# Shaping an antibody Fv against RsfS

The target is the ribosomal silencing factor RsfS from Eubacteriales, a protein that keeps the two bacterial ribosomal subunits from joining. The binding site spans an acidic helix, neighbouring strands with exposed hydrophobic side chains, and the loops around them.

Target sequence: MLTDSKKLAMEIAKIIDDKKGQDICVLNIEHISSFADYFIIASGTSTRQVKAIADEIEDKLIEKGIFPDHKEGYDTGTWILLDYLSVVVHVFVEEERHFYNLERVWKDAINENIDKA

Starting design: VH: DVQLQESGPSLVKPSQTLSLTCSVTGDSVDSGAWSWIRKFPGNRLEYMGYVGFLGPKFYNPSLKSRISITRDTSKNQYYLDLNSVTTEDTATYYCANRSGPYWGQGTLVTVSA VL: DIVLTQSPATLSVTPGNSVSLSCRASQSVSYRLHWYQQKSHESPRLLIKYASVLESGIPSRFRGRGRGTRFRLSINSVETEDFGMYFCQQVYRDNPTFGGGTKLEIK

In silico complex, binder last:
């Protein structure tokens, strides 16, 4: 049974893909987290692209009446967080992504590819 | 239901540090982003900064060298420290969640010799 | 920082009439603009989020419009409880700046 969290996560992943975001990970963390169901991790090639991806996610979801609880890191643009409560989005410049390595921290997460619709 | 409440001194001397506490009930201080905002005489609002979900912080550049915002998970509180205050720091101080629906009642802090 | 300019500074209205308040941003914020009401001796109250979306519990006589740099808050048939200060806030940048406010007062 698809949850609203999964639908939202896959929709966000699609938006990132349409904006040419790279290395898109959709991680199901329901079984290991008490406050989010999904992490989405993606890369942009520059801070400008990272900001553009974040802006597009917000703009598209606002049109659907979906708003983030908060946003962090926008002005520097090396790591932008969009918190949609059940879905948390991380968009990195590639160098910053390797430094934090969130995929390894959440190694028990279930990776759900966007291409397997 | 989320509730926020400011506490701290109402009078601070110039050059001292202004220290305020926000007590949060109905949500965890670790699970969101938590702000300090102040309102000057004359109704001007200034966003001071926040402490965020993974620990990132933002400070208003006008306050950068003087401001610190921290949190304590065990008490479910977050704090404002504003160093080297002057009379221009006299304002009503609010704690609030960053997305905006939840605000404390505000606390007036007067900076006077 | 993004500067928000609110006009008019003061707006006098007879209850029952409608008003419109303006907020102009120094650069585009797309839809990322909130409206707050603040009455005397109260904390700010979120009215409108993301330019046009009414916050839960806010009466439908409040309406927000705009995108980019120009935004308006409308109040249809002003009630006596509506008098007070109104602030816009952009939520685009890390410093989510406020406008200078419009005072809505009884005519």

All structures and binding effects described here are computed, and none is measured in a laboratory. Binder residues carry a VH or VL prefix, and unprefixed residues belong to the target. Numbering is sequential along each chain, rather than by an antibody scheme.

## Step 1: VH F53L

Problem: Does VH F53L raise predicted binding?

Solution: It does. In CDR-H2, phenylalanine leans against target F35, whereas leucine settles against H70 and L81, keeping the backbone hydrogen bond to E72. The smaller, branched side chain probably fits the strand surface better. This replacement is carried forward.

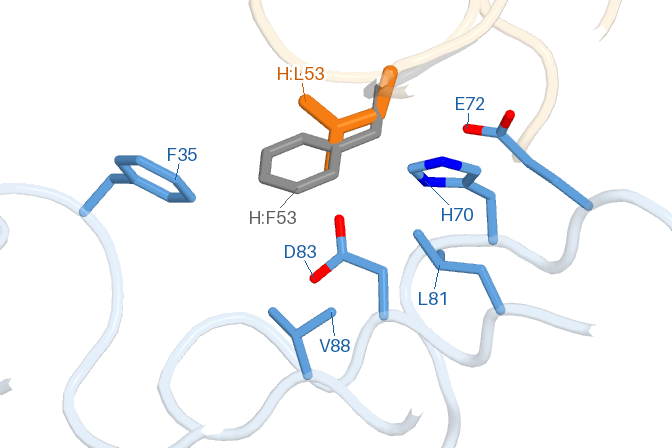
VH F53L near target F35, H70, E72 and L81, with the old side chain gray, the new one orange and target residues blue. Throughout, dashed lines are the polar contacts of just the one model drawn; the text follows the consensus of the predictions, so the two can differ.

## Step 2: VH Y50D

Problem: Does VH Y50D leave binding intact?

Solution: No, it impairs predicted binding. This CDR-H2 tyrosine rests against target E72, while aspartate finds no stable partner, and VH R98 loses its hydrogen bond to the K71 backbone. Losing the ring and placing an acid near E72 may both hurt. The tyrosine stays.

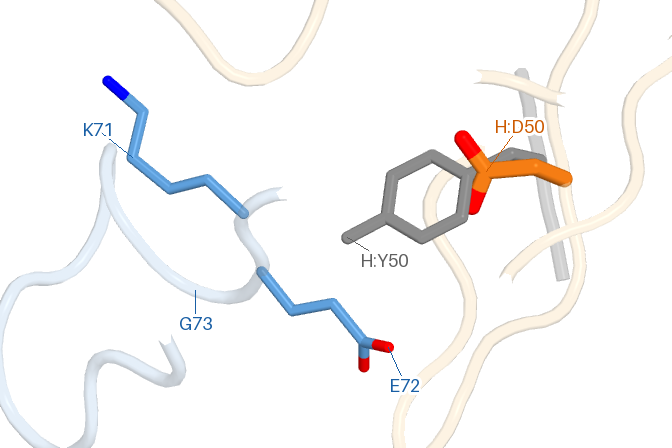
VH Y50D beside target K71, E72 and G73.

## Step 3: VL R32Y

Problem: Should VL R32Y be considered a gain-of-binding variant?

Solution: No, it loses a great deal of predicted binding. The CDR-L1 arginine forms salt bridges with target E58 and D59 and a hydrogen bond to the D55 backbone. Tyrosine engages only E58, and new contacts elsewhere do not compensate. A rigid, uncharged ring seems poorly suited to this spot on the helix, and it is dropped.

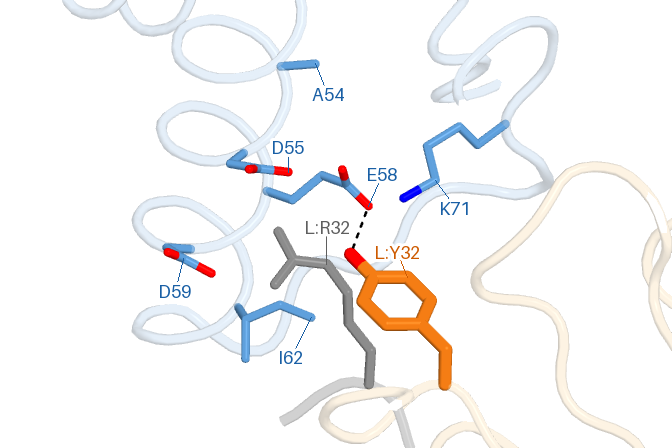
VL R32Y with target D55, E58, D59 and K71.

## Step 4: VH L53N + VL S30H

Problem: Does VH L53N + VL S30H strengthen binding?

Solution: It doesn't; it lowers modelled binding. Asparagine gives up leucine's contacts with target H70, E72 and L81 and only grazes F35. In CDR-L1, histidine loses serine's hydrogen bond to D59. Either loss could be responsible, and neither replacement is kept.

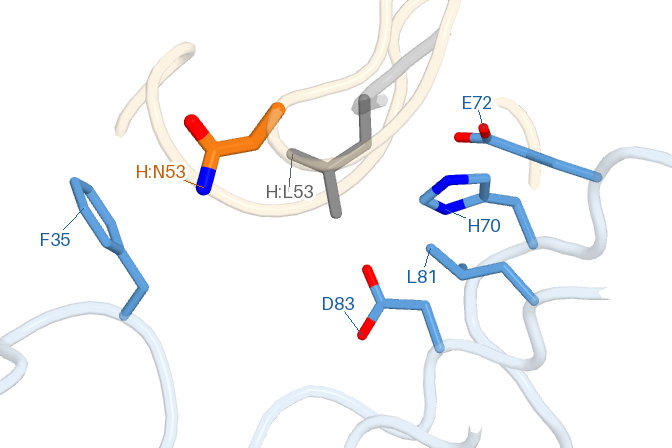
VH L53N among target F35, H70, E72 and L81.

## Step 5: VL Y31H

Problem: Is binding preserved with VL Y31H?

Solution: Yes, predicted binding is essentially untouched. Either ring at this CDR-L1 position lies against target I62, which may explain the tie. The best design so far is unchanged.

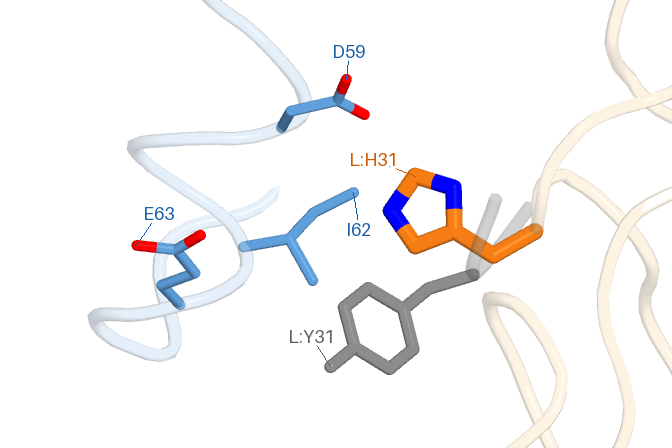
VL Y31H near target D59, I62 and E63.

## Step 6: VL Y31G + VL Y50H

Problem: Is VL Y31G + VL Y50H a gain-of-binding variant?

Solution: No, computed binding falls sharply. Glycine loses the contact with target I62, although histidine in CDR-L2 still meets I62 and F67. Farther away, VH L53 loses its hydrogen bond to E72, and VH L54 leaves W79 and L81. The pair may shift the whole Fv, and it is discarded.

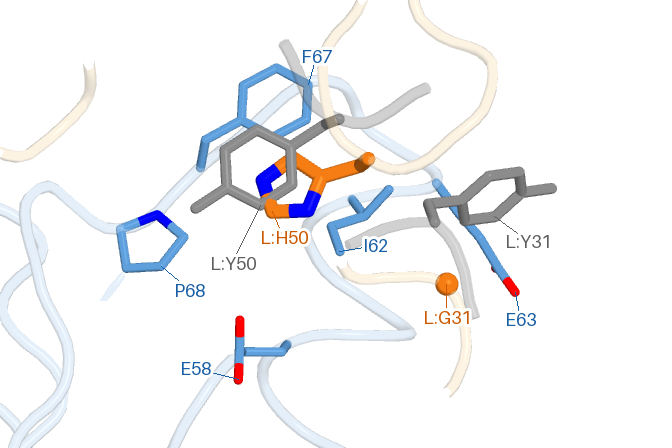
VL Y31G + VL Y50H with target I62, F67 and P68.

## Step 7: VH Y50F + VL R32G

Problem: Does VH Y50F + VL R32G raise binding?

Solution: It doesn't; predicted binding is flat. Phenylalanine keeps tyrosine's contact with target E72, while glycine gives up all of arginine's bonds to the helix. The contacts don't explain why this costs so little. Unless phenylalanine masks a loss, the trouble in step 3 may be tyrosine's bulk more than the missing charge. The pair is not adopted.

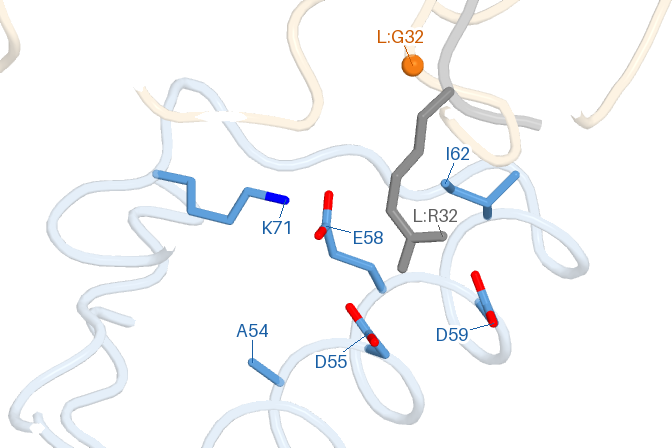
VL R32G facing target D55, E58 and D59.

## Step 8: VH L53F + VL R93S

Problem: Does VH L53F + VL R93S leave binding intact?

Solution: No, it severely impairs predicted binding. The Fv cannot be placed reliably, so its new contacts are unknown. The pair undoes step 1 and removes a CDR-L3 arginine that touches target Y74 and forms a salt bridge with D75. Since the starting design docks with VH F53, suspicion falls on the lost arginine. Neither replacement is kept.

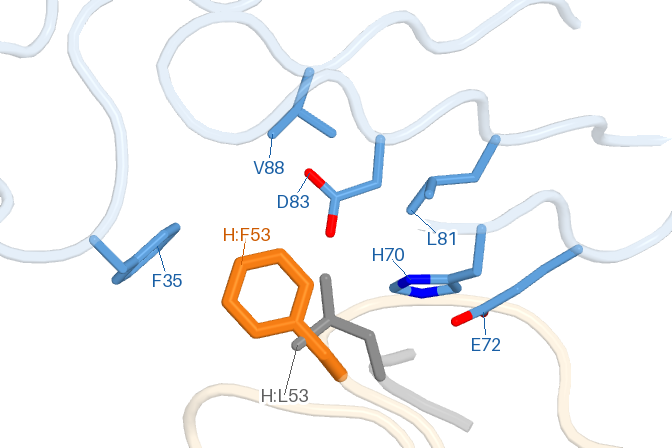
VH L53F near target F35, H70 and L81.

## Step 9: VL V91N + VL N95G

Problem: Does VL V91N + VL N95G count as a gain of binding?

Solution: No, the predicted loss is large, and no dependable complex emerges. The original CDR-L3 residues only brush target K71 and D75, respectively, so direct contacts explain little. They may instead support the loop's shape, and both stay.

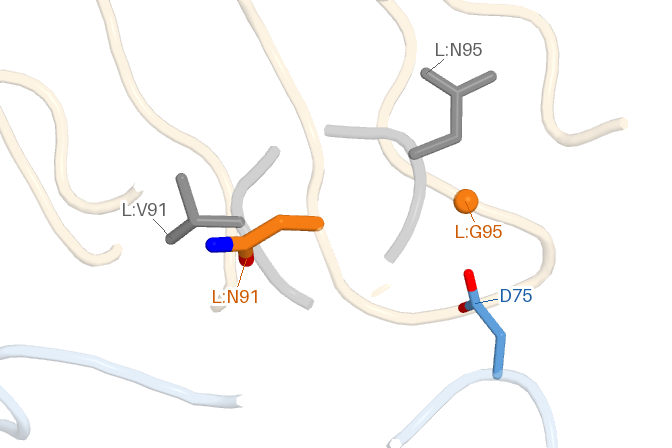
VL V91N + VL N95G with target D75.

## Step 10: VL Y92H + VL D94N

Problem: Does VL Y92H + VL D94N increase binding?

Solution: It doesn't; it greatly lowers modelled binding and leaves the docking uncertain. In the best design so far, VL Y92 hydrogen-bonds to target D55, K71 and Y74, while VL D94 lies along G73 to D75 and bonds to the backbone there. Either replacement could disturb this CDR-L3 network. Both are dropped.

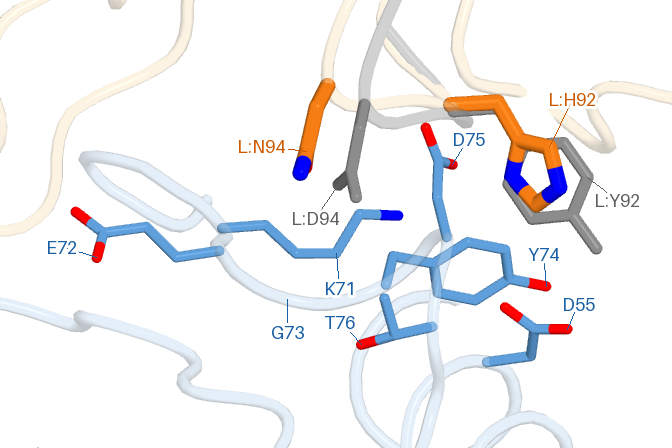
VL Y92H + VL D94N beside target D55, K71, Y74 and D75.

## Step 11: VL Y92R

Problem: Does binding hold up with VL Y92R?

Solution: Yes, computed binding is about the same. Arginine keeps the hydrogen bonds to target K71 and Y74 and forms a salt bridge with D55, plausibly offsetting the lost ring contacts. With no gain, the tyrosine remains.

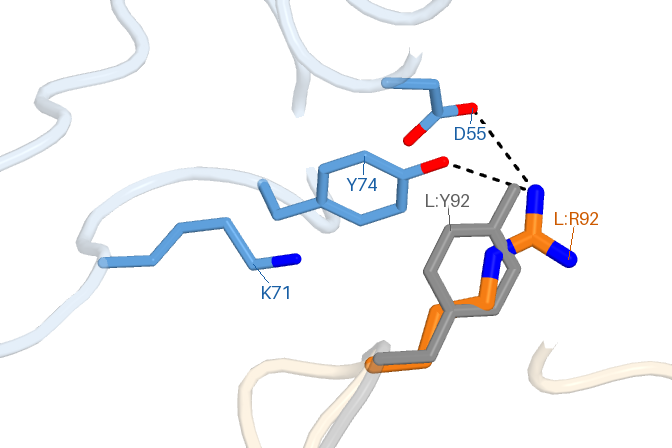
VL Y92R with target D55, K71 and Y74.

## Step 12: VL R32Y + VL D94N

Problem: Should VL R32Y + VL D94N be considered a gain-of-binding variant?

Solution: No, predicted binding drops steeply, with no trustworthy arrangement of the complex. The pair alters both the arginine bridging target E58 and D59 and the aspartate holding the Y74 and D75 backbone. VL R32Y is already damaging alone, so asparagine's share is unclear. Neither is carried forward.

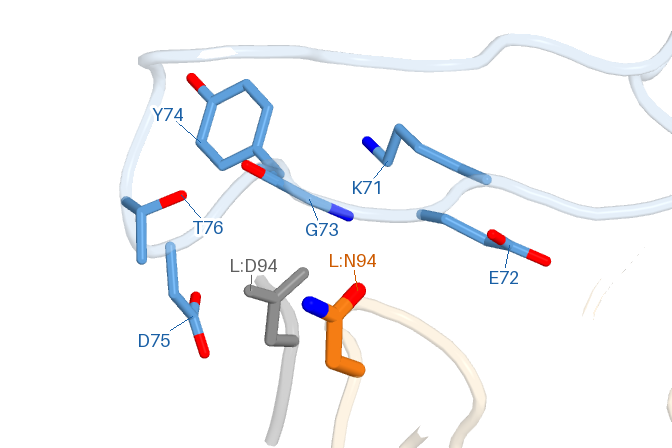
VL D94N beside target G73, Y74 and D75.

## Step 13: VH Y50F + VL S30R

Problem: Does VH Y50F + VL S30R raise predicted binding?

Solution: It does. Where serine offers a hydrogen bond to target D59, the longer, positive arginine forms salt bridges with D55 and D59. Phenylalanine stays against E72, although VH R98 loses its bond to the K71 backbone. Charge pairing is a plausible cause, but neither replacement is tested alone. Both join the best design so far.

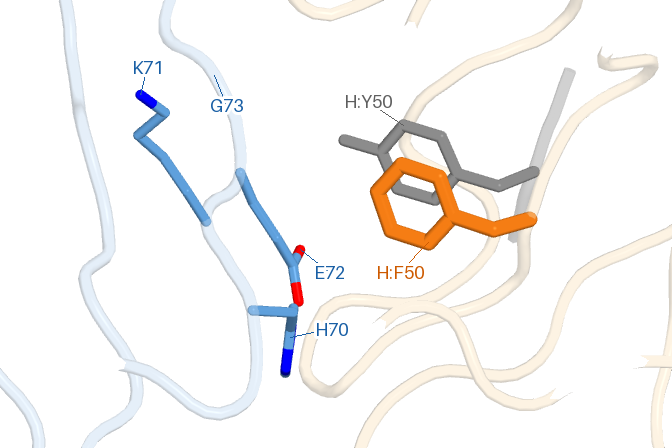
VH Y50F near target H70, K71 and E72.

## Step 14: VH F50Y + VL R32Y

Problem: Does VH F50Y + VL R32Y leave binding intact?

Solution: No, it badly impairs modelled binding. The restored VH tyrosine still meets target E72, but VL Y32 again reaches only E58, giving up salt bridges to D55, E58 and D59. VL R30 and VL Y92 also lose contacts with D55, and new hydrogen bonds elsewhere fail to compensate. The result echoes step 3, and the pair is discarded.

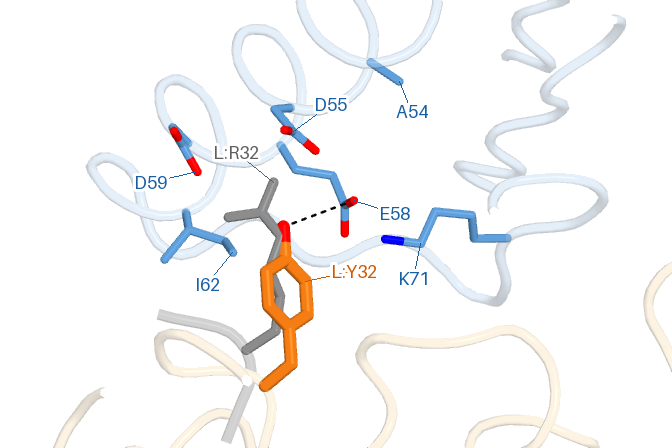
VL R32Y facing target D55, E58 and D59.

## Step 15: VH G55P + VL Y31D

Problem: Is VH G55P + VL Y31D a gain-of-binding variant?

Solution: Yes, it gains predicted binding, though the local contacts don't show why. Neither glycine nor proline steadily touches the target, and aspartate trades tyrosine's glancing contacts with D59 and I62 for a like charge near D59. Elsewhere, VH R98 regains its bond to the K71 backbone, and VH S99 swaps close contact with D69 for a hydrogen bond to its backbone. Proline may stiffen CDR-H2, but the two effects cannot be separated. Both replacements are kept.

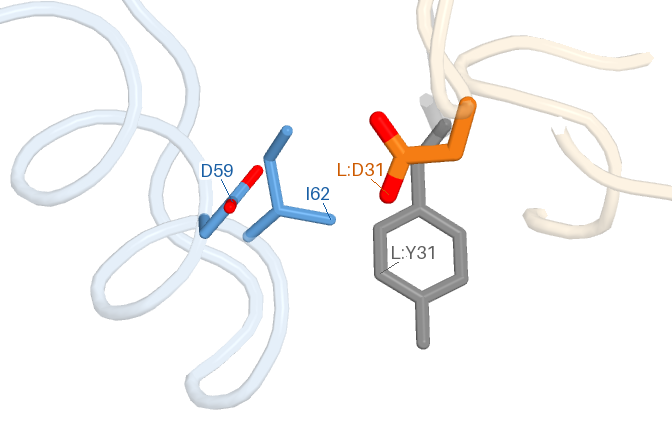
VL Y31D near target D59 and I62.

## The resulting design

The best design overall carries VH Y50F + VH F53L + VH G55P + VL S30R + VL Y31D. It is predicted to bind far better than the start, with a confidently modelled interface.

Final design: VH: DVQLQESGPSLVKPSQTLSLTCSVTGDSVDSGAWSWIRKFPGNRLEYMGFVGLLPPKFYNPSLKSRISITRDTSKNQYYLDLNSVTTEDTATYYCANRSGPYWGQGTLVTVSA VL: DIVLTQSPATLSVTPGNSVSLSCRASQSVRDRLHWYQQKSHESPRLLIKYASVLESGIPSRFRGRGRGTRFRLSINSVETEDFGMYFCQQVYRDNPTFGGGTKLEIK

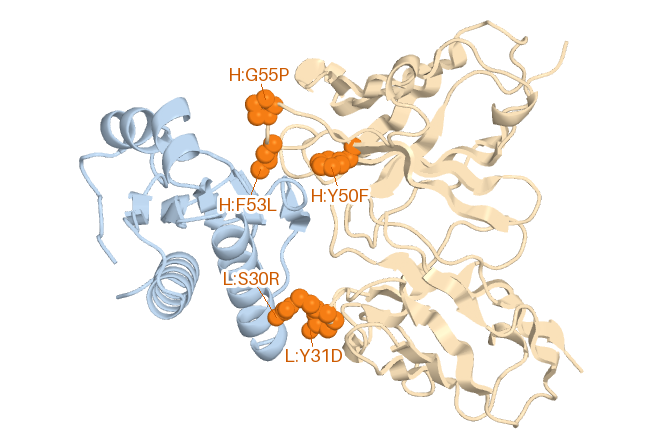
The whole final complex, with the target pale blue, the binder pale orange and side chains that differ from the start as orange spheres.

## What RsfS wants from a binder

Along the acidic helix, the predictions favor arginines at VL 30 and VL 32, facing D55, E58 and D59. Avoid tyrosine at VL 32, although glycine is tolerated there alongside VH Y50F. Charge is not the whole story, since the best design has aspartate at VL 31. Nearby, VL Y50 covers I62 and F67, and changing it to histidine together with VL Y31G is strongly disfavored.

Over the strands, the predictions favor hydrophobic side chains: an aromatic ring at VH 50 against E72, and leucines at VH 53 and VH 54 covering H70, W79 and L81. Avoid aspartate at VH 50, and be wary of asparagine at VH 53.

At the Y74 and D75 loop, the predictions favor preserving CDR-L3, with tyrosine or arginine at VL 92, arginine at VL 93 and aspartate at VL 94. Every paired replacement touching VL 91 through VL 95 sharply lowers predicted binding, even where the original residues hardly reach the target.